# Sequence changes in a minibinder against 3-dehydroquinate dehydratase

The target is 3-dehydroquinate dehydratase from a Myxococcales bacterium.

Target sequence: MKIAVLNGPNLNLLGQREPELYGTTTLVDIEQQMQTLAEALRVELTFGQYNGEGELVTALQAADRVDGVILNAAAYTHTSIALRDAVLAIRPPVWGVHLTDPSTREDFRRIDYLADVVFNQTVGRGPEGYLVALQSLIQTLRTEG

Starting binder sequence: QEELVKEFAKEFVENGNKVILFSVEHKDGEYFFILVKTPKGNIIYLVYKFDKKTGKLEFVSVNASEEFEEIAEKFLEAQ

Structure prediction before any mutation:
């Protein structure tokens, strides 16, 4: 089983900025924890972080060959029809991750172009949300006959 | 409920991990733990909460809380 973990803009700064909002856990810390869980379940992970919308679109298209995708699209969640169309174009289930609950933030974050096209999503769990998404996606893929 | 947790734990065992299952009463209900030790020596714990009102297990946490980590460590020390 192969799962691609794709991260959108600014997530490379996680653990450095806005610790009251996002905490001090880095993207590398999250990746290490995800790798430990995936190895325990004999799941292969790939990781990518992209600040460019086009780079993230291309990465999502390349993930058509994997069994599942975990996507934190970050700000592009609220702006990108291009990512929406990429999610619709690939076959694997895409599990969305949002570190915070967008409904508690700025009004312009209420628009979510991905929510109705992703298979499922984990919202407002901070860094743990990636691990919850990973476990839930693996369980779904192995129990959905 | 316990059978669902046992079924998930079986997948970890089949993949070569050592597994301990236990439950505790904590705060507002019964919580079920799957403690996993990987062949490389890493520790993972999965936490499920039994909701008595719905009769369902809700997946709560993977390694993310000091509180649940302390509960797991306390259980392991008592073994």
């Amino acid at each position: 089983m192969k799962i691609a973990v794709l991260n959108g803009p600014n997530l490379n700064l996680l653990g450095q900025r806005e610790p009251e909002l996002y905490g001090t856990t880095t993207l590398v810390d999250i990746e290490q924890q995800m790798q430990t869980l995936a190895e325990a379940l004999r799941v292969e992970l790939t990781f990518g972080q992209y600040n460019g919308e086009g780079e993230l679109v291309t990465a999502l298209q390349a993930a058509d060959r994997v069994d599942g995708v975990i996507l934190n699209a970050a700000a592009y969640t609220h702006t990108s029809i291009a990512l929406r169309d990429a999610v619709l174009a690939i076959r694997p289930p895409v599990w969305g991750v949002h570190l915070t609950d967008p409904s508690t933030r700025e009004d312009f974050r209420r628009i979510d172009y991905l929510a109705d096209v992703v298979f499922n999503q984990t919202v407002g769990r901070g860094p743990e949300g990636y691990l919850v998404a990973l476990q839930s996606l693996i369980q779904t893929l192995r129990t959905e006959g | 409920q316990e059978e669902l947790v046992k079924e998930f734990a079986k997948e970890f065992v089949e993949n070569g991990n050592k597994v301990i299952l236990f439950s505790v009463e904590h705060k507002d209900g019964e919580y079920f733990f799957i403690l996993v030790k990987t062949p490389k020596g890493n520790i993972i714990y999965l936490v499920y909460k039994f909701d008595k009102k719905t009769g369902k297990l809700e997946f709560v946490s993977v390694n993310a809380s000091e509180e649940f980590e302390e509960i797991a460590e306390k259980f392991l020390e008592a073994q």

Every structure here is a prediction, and every binding outcome is inferred from those models rather than measured.

## Glutamate 11 to aspartate, leucine 46 to histidine, phenylalanine 59 to tryptophan and valine 62 to tyrosine

With these replacements, the variant is predicted to bind worse than the starting design, which remains the baseline. Originally, the binder's Glu11 forms a salt bridge with target Arg142, while its Leu46, Phe59 and Val62 together cover target Leu131, Val132 and Gln135. The variant cannot be placed reliably on the target. A shorter acid and bulkier rings may fit poorly, but their effects cannot be separated.

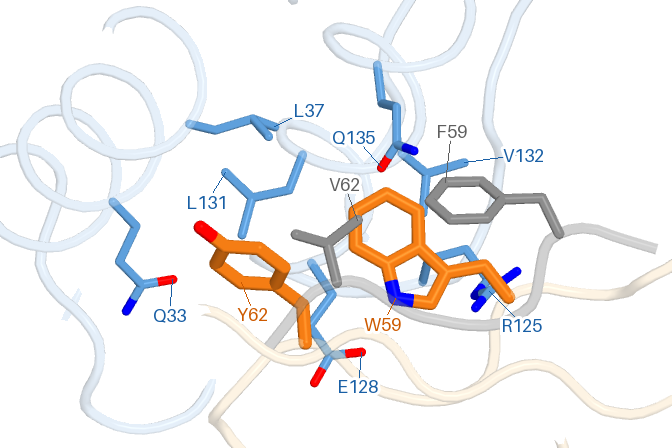
Valine 62 to tyrosine and phenylalanine 59 to tryptophan, with old side chains gray, new ones orange, and target residues including Leu131, Val132 and Gln135 blue. Here and below, any dashes link polar atoms that lie close in one sampled model; the text counts only contacts that most of the models share.

## Phenylalanine 12 to leucine and asparagine 17 to glycine

This pair makes the modelled interaction much weaker. In the baseline, Phe12 on the binder's first helix lies against target Leu37, Ala40 and Leu41, and binder Asn17, in the following loop, hydrogen-bonds to the backbone of that alanine. No dependable complex emerges for the variant. Leucine offers less hydrophobic surface and glycine has no side chain to bond with, so either could be responsible.

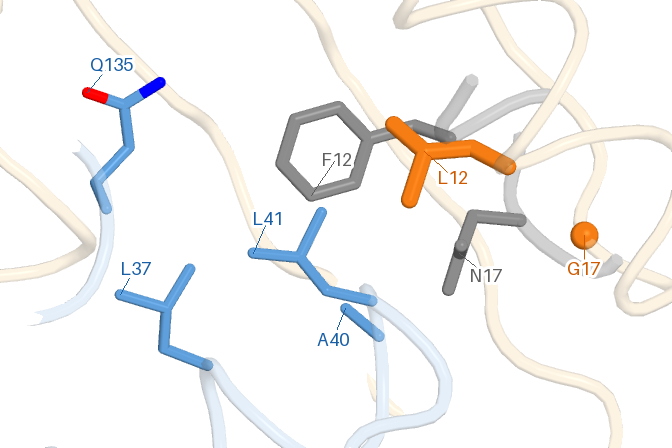
Phenylalanine 12 to leucine and asparagine 17 to glycine, beside target Leu37, Ala40 and Leu41.

## Asparagine 15 to tryptophan and valine 36 to methionine

Predicted binding stays about the same, and neither replacement is kept. Binder Asn15 touches target Leu41 and hydrogen-bonds to target Arg42; tryptophan gives up the bond but reaches target Arg142. The binder's Met36 now meets target Ala40, and its Thr38 bonds to target Glu39. These gains may be offset elsewhere, as binder Glu11 loses its salt bridge and binder Phe12 leaves target Leu37 and Ala40.

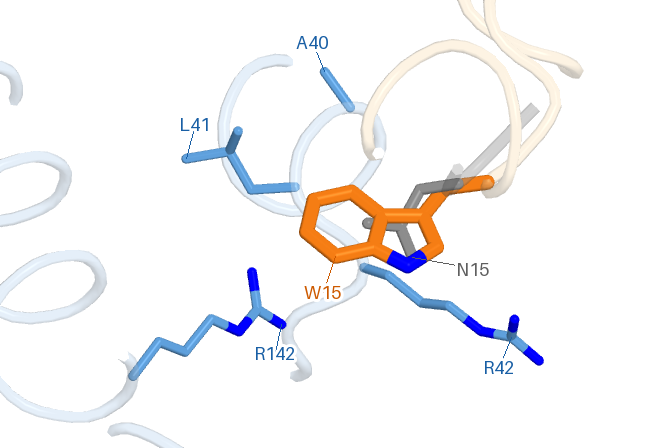
Asparagine 15 to tryptophan, with target Leu41, Arg42 and Arg142.

## Phenylalanine 59 to tyrosine and valine 60 to isoleucine

This variant is expected to bind about as well as the baseline, which stays in place. On the binder's fourth strand, Tyr59 covers target Val132 and Gln135 just as phenylalanine does. Binder position 60 bonds to target Arg125 through its backbone, which isoleucine supplies as readily as valine.

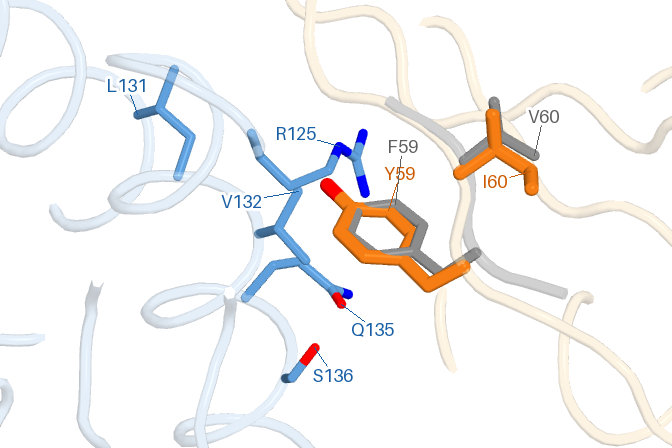
Phenylalanine 59 to tyrosine and valine 60 to isoleucine, near target Arg125, Val132 and Gln135.

## Asparagine 17 to leucine

Leucine at this position alone gives a much weaker predicted binder, with no trustworthy placement on the target. It is close to asparagine in size, but its side chain cannot hydrogen-bond to the backbone of target Ala40. That suggests the polar amide matters, whether for the bond itself or for the shape of the binder's loop.

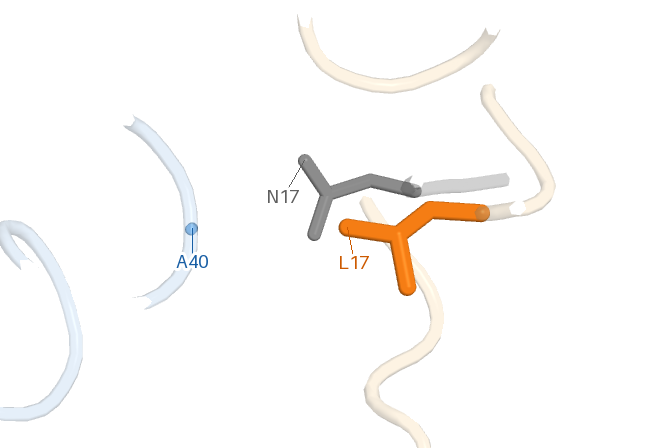
Asparagine 17 to leucine, next to target Ala40.

## Leucine 46 to glutamine

Glutamine leaves the modelled interaction essentially as strong as before and is not adopted. On the binder's third strand, Leu46 rests against target Gln135, whereas Gln46 hydrogen-bonds to it. Binder Ala64 also loses touch with target Glu128. The target's glutamine seems to accept either a hydrophobic neighbour or a polar partner.

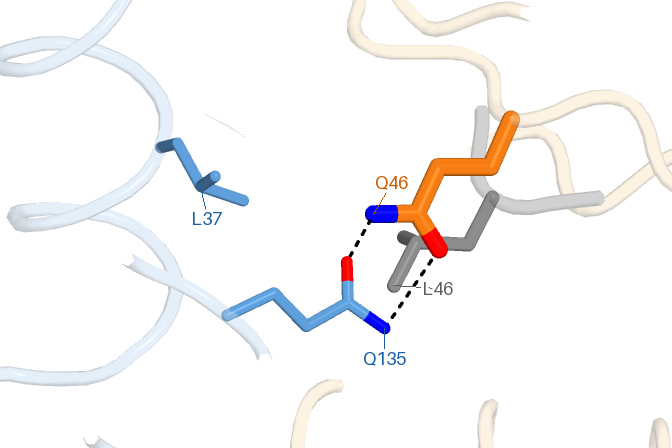
Leucine 46 to glutamine, with target Leu37 and Gln135.

## Phenylalanine 12 to threonine, asparagine 15 to leucine, asparagine 17 to arginine and valine 62 to isoleucine

The combination is predicted to bind far worse. It replaces the binder's ring over target Leu37, Ala40 and Leu41, the amides bonding to target Arg42 and Ala40, and the valine against target Leu131. The resulting complex is too uncertain to read. Losing binder Asn17 might suffice, judging from the leucine variant, though the other replacements may contribute.

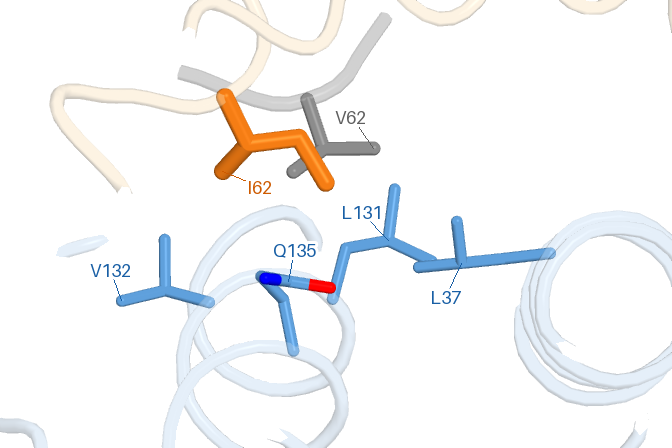
Valine 62 to isoleucine, among target Leu37, Leu131, Val132 and Gln135.

## Lysine 6 to phenylalanine, glutamate 7 to aspartate, glutamate 14 to aspartate and alanine 64 to valine

Here the modelled interaction gets much weaker. Of these binder residues, only Ala64 steadily touches the target, at Glu128, and the variant has no reliable binding arrangement, so contacts do not explain the drop. Aspartate favors helices less than glutamate does, which could unsettle the binder's first helix, but no replacement is tested separately.

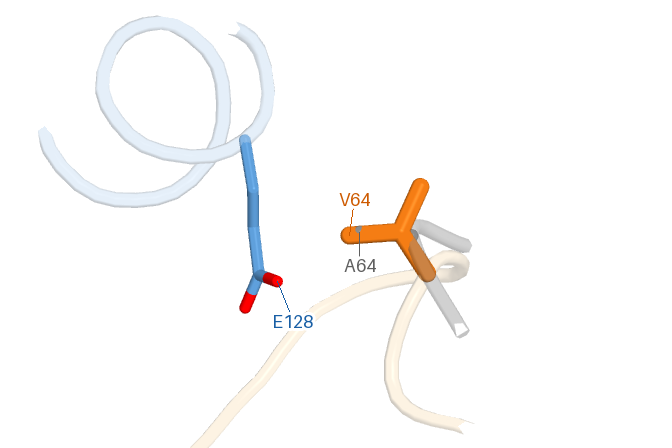
Alanine 64 to valine, beside target Glu128.

## Phenylalanine 8 to leucine and valine 62 to tyrosine

Expected binding is about level with the baseline, so the starting design still stands. Binder Tyr62 keeps valine's contacts with target Glu128 and Leu131, extends to target Leu37, and hydrogen-bonds to the backbone of target Gln33. However, binder Leu8 only grazes target Gln139, where phenylalanine sits snugly, and the binder's Leu46 and Ala64 lose their packing. Gains and losses plausibly cancel.

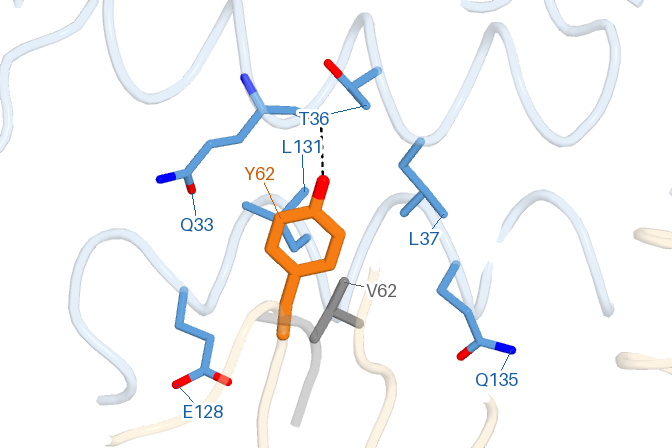
Valine 62 to tyrosine, with target Gln33, Leu37, Glu128 and Leu131.

## Leucine 4 to glutamate and alanine 64 to valine

This variant is predicted to bind far better and becomes the baseline. Where binder Ala64 touches target Glu128, Val64 nestles against target Gln33, Thr36 and Leu131. The binder's Tyr48 gains a hydrogen bond to target Gln139, and its Val62 reaches target Val132.

Binder position 4 makes no lasting target contact before or after, so fuller hydrophobic packing by valine is the likelier explanation, although glutamate could help indirectly. The same valine appears earlier with three helix replacements, which suggests those companions cause that variant's drop.

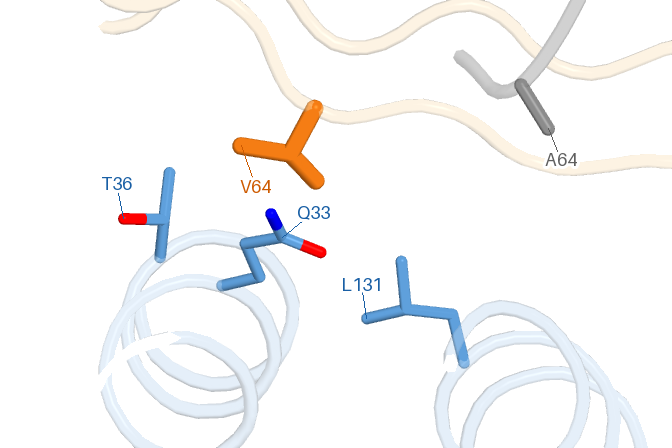
Alanine 64 to valine, with the old binder overlaid on the new pose near target Gln33, Thr36 and Leu131.

## Asparagine 15 to phenylalanine, threonine 38 to isoleucine, isoleucine 44 to threonine and tyrosine 48 to histidine

Against the new baseline, this is expected to be a much weaker binder. Beforehand, the binder's Asn15 and Tyr48 hydrogen-bond to target Arg42 and Gln139 respectively, its Ile44 covers target Thr36 and Leu37, and its Thr38 only brushes the surface. The variant yields no convincing complex. Disturbing polar and hydrophobic contacts together may be too much for the interface.

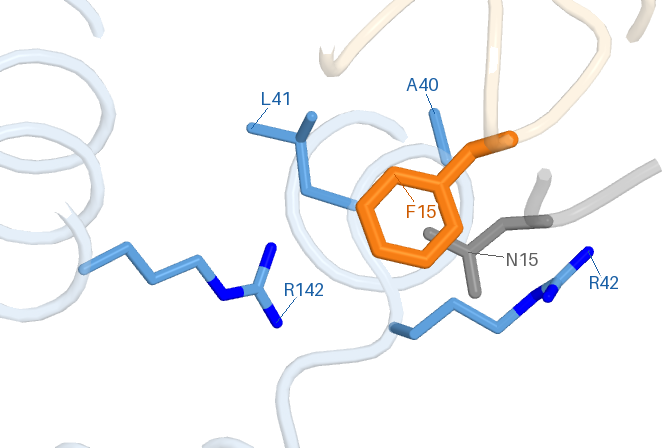
Asparagine 15 to phenylalanine, near target Leu41, Arg42 and Arg142.

## Glutamate 11 to leucine, asparagine 15 to aspartate, asparagine 42 to arginine and serine 61 to asparagine

The modelled interaction gets weaker with this set. Binder Leu11 touches target Arg142 but cannot keep the salt bridge, while binder Asp15 forms one with target Arg42. The binder's own Arg42 and Asn61 add hydrogen bonds to target Thr36 and Arg125, and its Asn17 stops packing against target Ala40. The new polar contacts, which must compete with water, may not repay those losses.

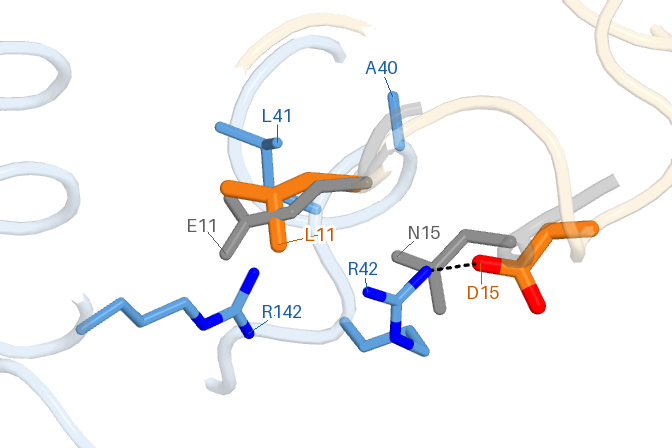
Asparagine 15 to aspartate and glutamate 11 to leucine, with target Arg42 and Arg142.

## Phenylalanine 8 to alanine

Trimming this side chain makes no appreciable difference to predicted binding, and the baseline keeps phenylalanine. Binder Phe8 leans on target Gln139, whereas alanine only skims that residue and target Gln135. As the earlier leucine also suggests, this ring seems to contribute little.

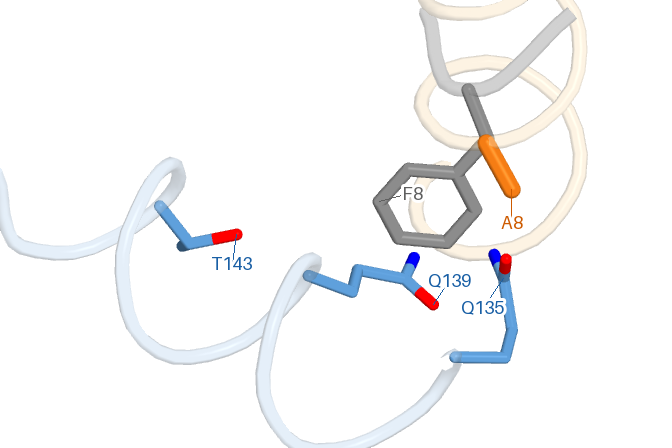
Phenylalanine 8 to alanine, opposite target Gln135 and Gln139.

## Asparagine 15 to glutamine

With the longer amide, the design is predicted to bind worse. Binder Gln15 retains asparagine's packing against target Leu41 and Arg42 and its hydrogen bond to that arginine, and even adds a backbone bond there. The contacts do not account for the decline; one possibility is the cost of ordering a more flexible side chain.

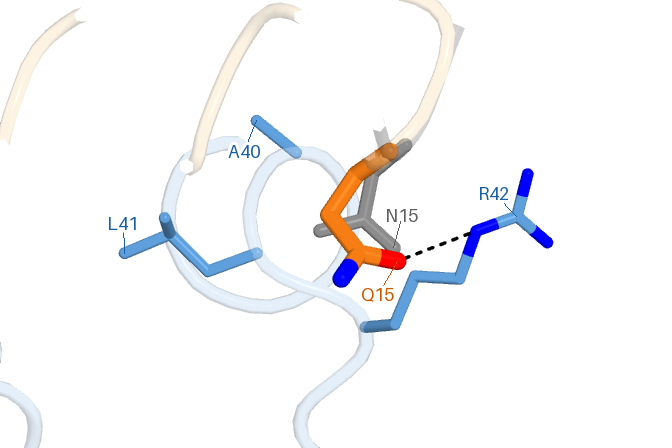
Asparagine 15 to glutamine, beside target Ala40, Leu41 and Arg42.

## Asparagine 15 to lysine and isoleucine 44 to valine

A weaker binder is expected from this pair. Binder Lys15 still lies against target Leu41 and Arg42, but brings a positive charge close to target Arg142. The binder's smaller Val44 keeps target Leu37 and loses target Thr36, while its Val64 parts from target Leu131. Charge repulsion and thinner packing are both plausible causes.

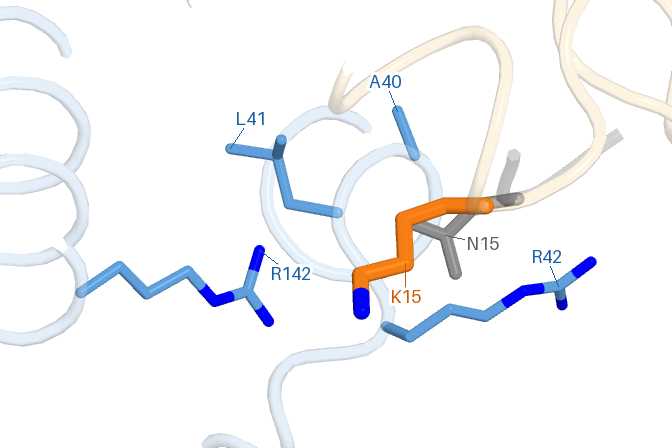
Asparagine 15 to lysine, with target Leu41, Arg42 and Arg142.

## Lysine 40 to phenylalanine and leucine 46 to valine

Predicted binding is far worse after these replacements. In the baseline, Lys40 in a binder loop forms a salt bridge with target Glu39, and binder Leu46 meets target Gln135. Phenylalanine cannot pair with an acid and valine has less reach, so either may hurt, but the variant's placement is too doubtful to tell.

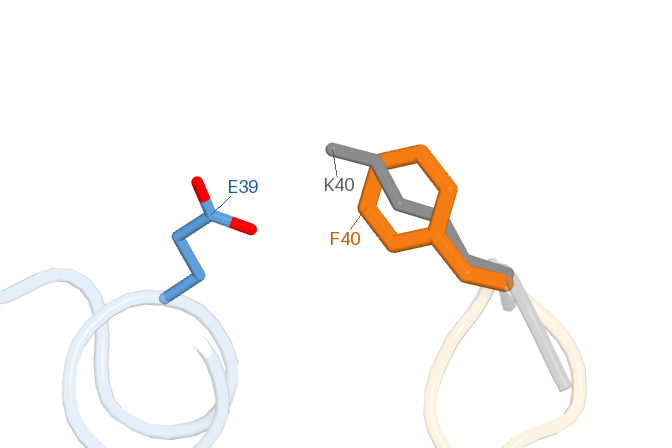
Lysine 40 to phenylalanine near target Glu39, with the variant overlaid on the earlier design's pose.

## Phenylalanine 59 to threonine

The modelled interaction gets stronger, and threonine joins the baseline. Binder Thr59 still touches target Val132, trades packing on target Gln135 for a hydrogen bond, and adds a backbone bond to target Arg125. The binder's Phe8 and Tyr48 also pick up contact with target Gln135, and Phe8 with target Leu41. A smaller, partly polar side chain may let the surfaces settle together.

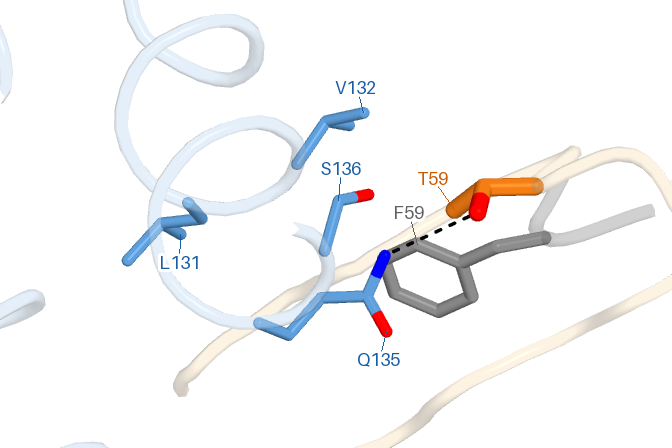
Phenylalanine 59 to threonine, with target Leu131, Val132 and Gln135.

## Asparagine 42 to lysine, isoleucine 43 to tyrosine, threonine 59 to leucine and asparagine 63 to lysine

This variant is predicted to bind better, and all four replacements are kept. Binder Leu59 gives up threonine's hydrogen bonds and lies against target Val132 and Gln135, while binder Val62 gains a backbone bond to target Glu128. The binder's Phe8 and Tyr48 lose their recently added packing.

Elsewhere on the binder, Lys42 touches target Thr36 as asparagine does, Tyr43 has no stable target contact, and Lys63 remains marginal. The contacts offer no clear explanation, and no single replacement can take the credit.

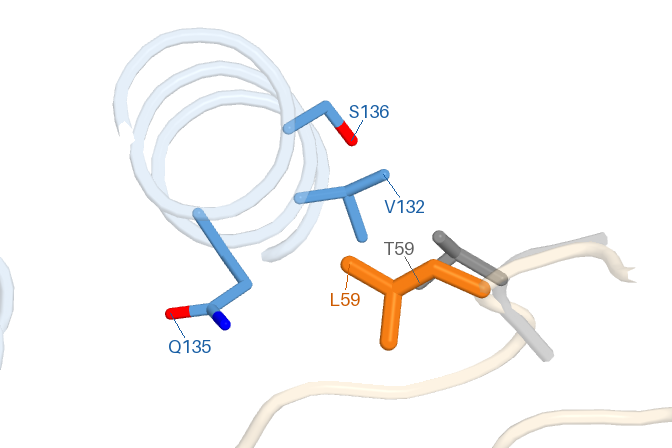
Threonine 59 to leucine, beside target Val132, Gln135 and Ser136.

## The resulting design and what the target wants

That last variant is the best overall, with a confidently modelled interface and far stronger predicted binding than the start. It carries Glu4, Lys42, Tyr43, Leu59, Lys63 and Val64.

Final binder sequence: QEEEVKEFAKEFVENGNKVILFSVEHKDGEYFFILVKTPKGKYIYLVYKFDKKTGKLELVSVKVSEEFEEIAEKFLEAQ

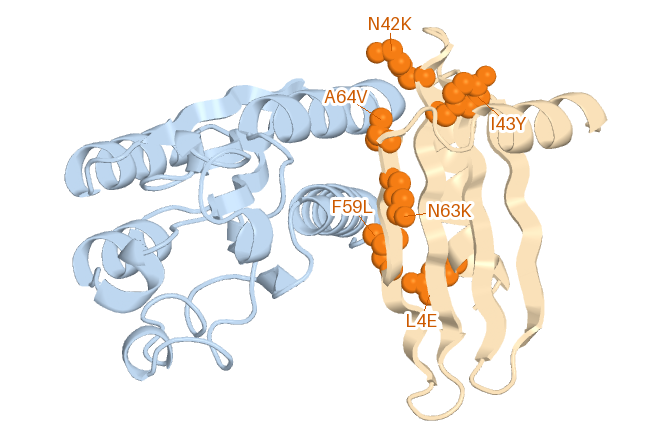
The whole final complex, with the target pale blue, the binder pale orange and side chains that differ from the start as orange spheres.

The predictions favor hydrophobic cover for the target's helices: binder Phe12 over target Leu37, Ala40 and Leu41, binder Ile44 over target Thr36 and Leu37, and binder Val62 and Val64 around target Leu131. Valine at 64, introduced together with Glu4, accompanies the largest gain. At binder position 59, threonine or, in its tested combination, leucine fares better than an aromatic ring.

Around that core, the favored designs keep matched polar partners. The clearest case is binder Asn17, bonding to the backbone of target Ala40. The binder's Glu11 and Lys40 pair with target Arg142 and Glu39, its Tyr48 bonds to target Gln135 and Gln139, and its fourth strand makes backbone bonds to target Arg125 and Glu128. Binder position 8 tolerates smaller side chains, and position 46 accepts glutamine.

The models argue against replacing binder Asn17 or lengthening binder Asn15 to glutamine. Less certainly, since the evidence comes from combined replacements, they discourage shrinking the binder's Phe12 or Ile44, removing its salt bridges, or placing a positive charge near target Arg142.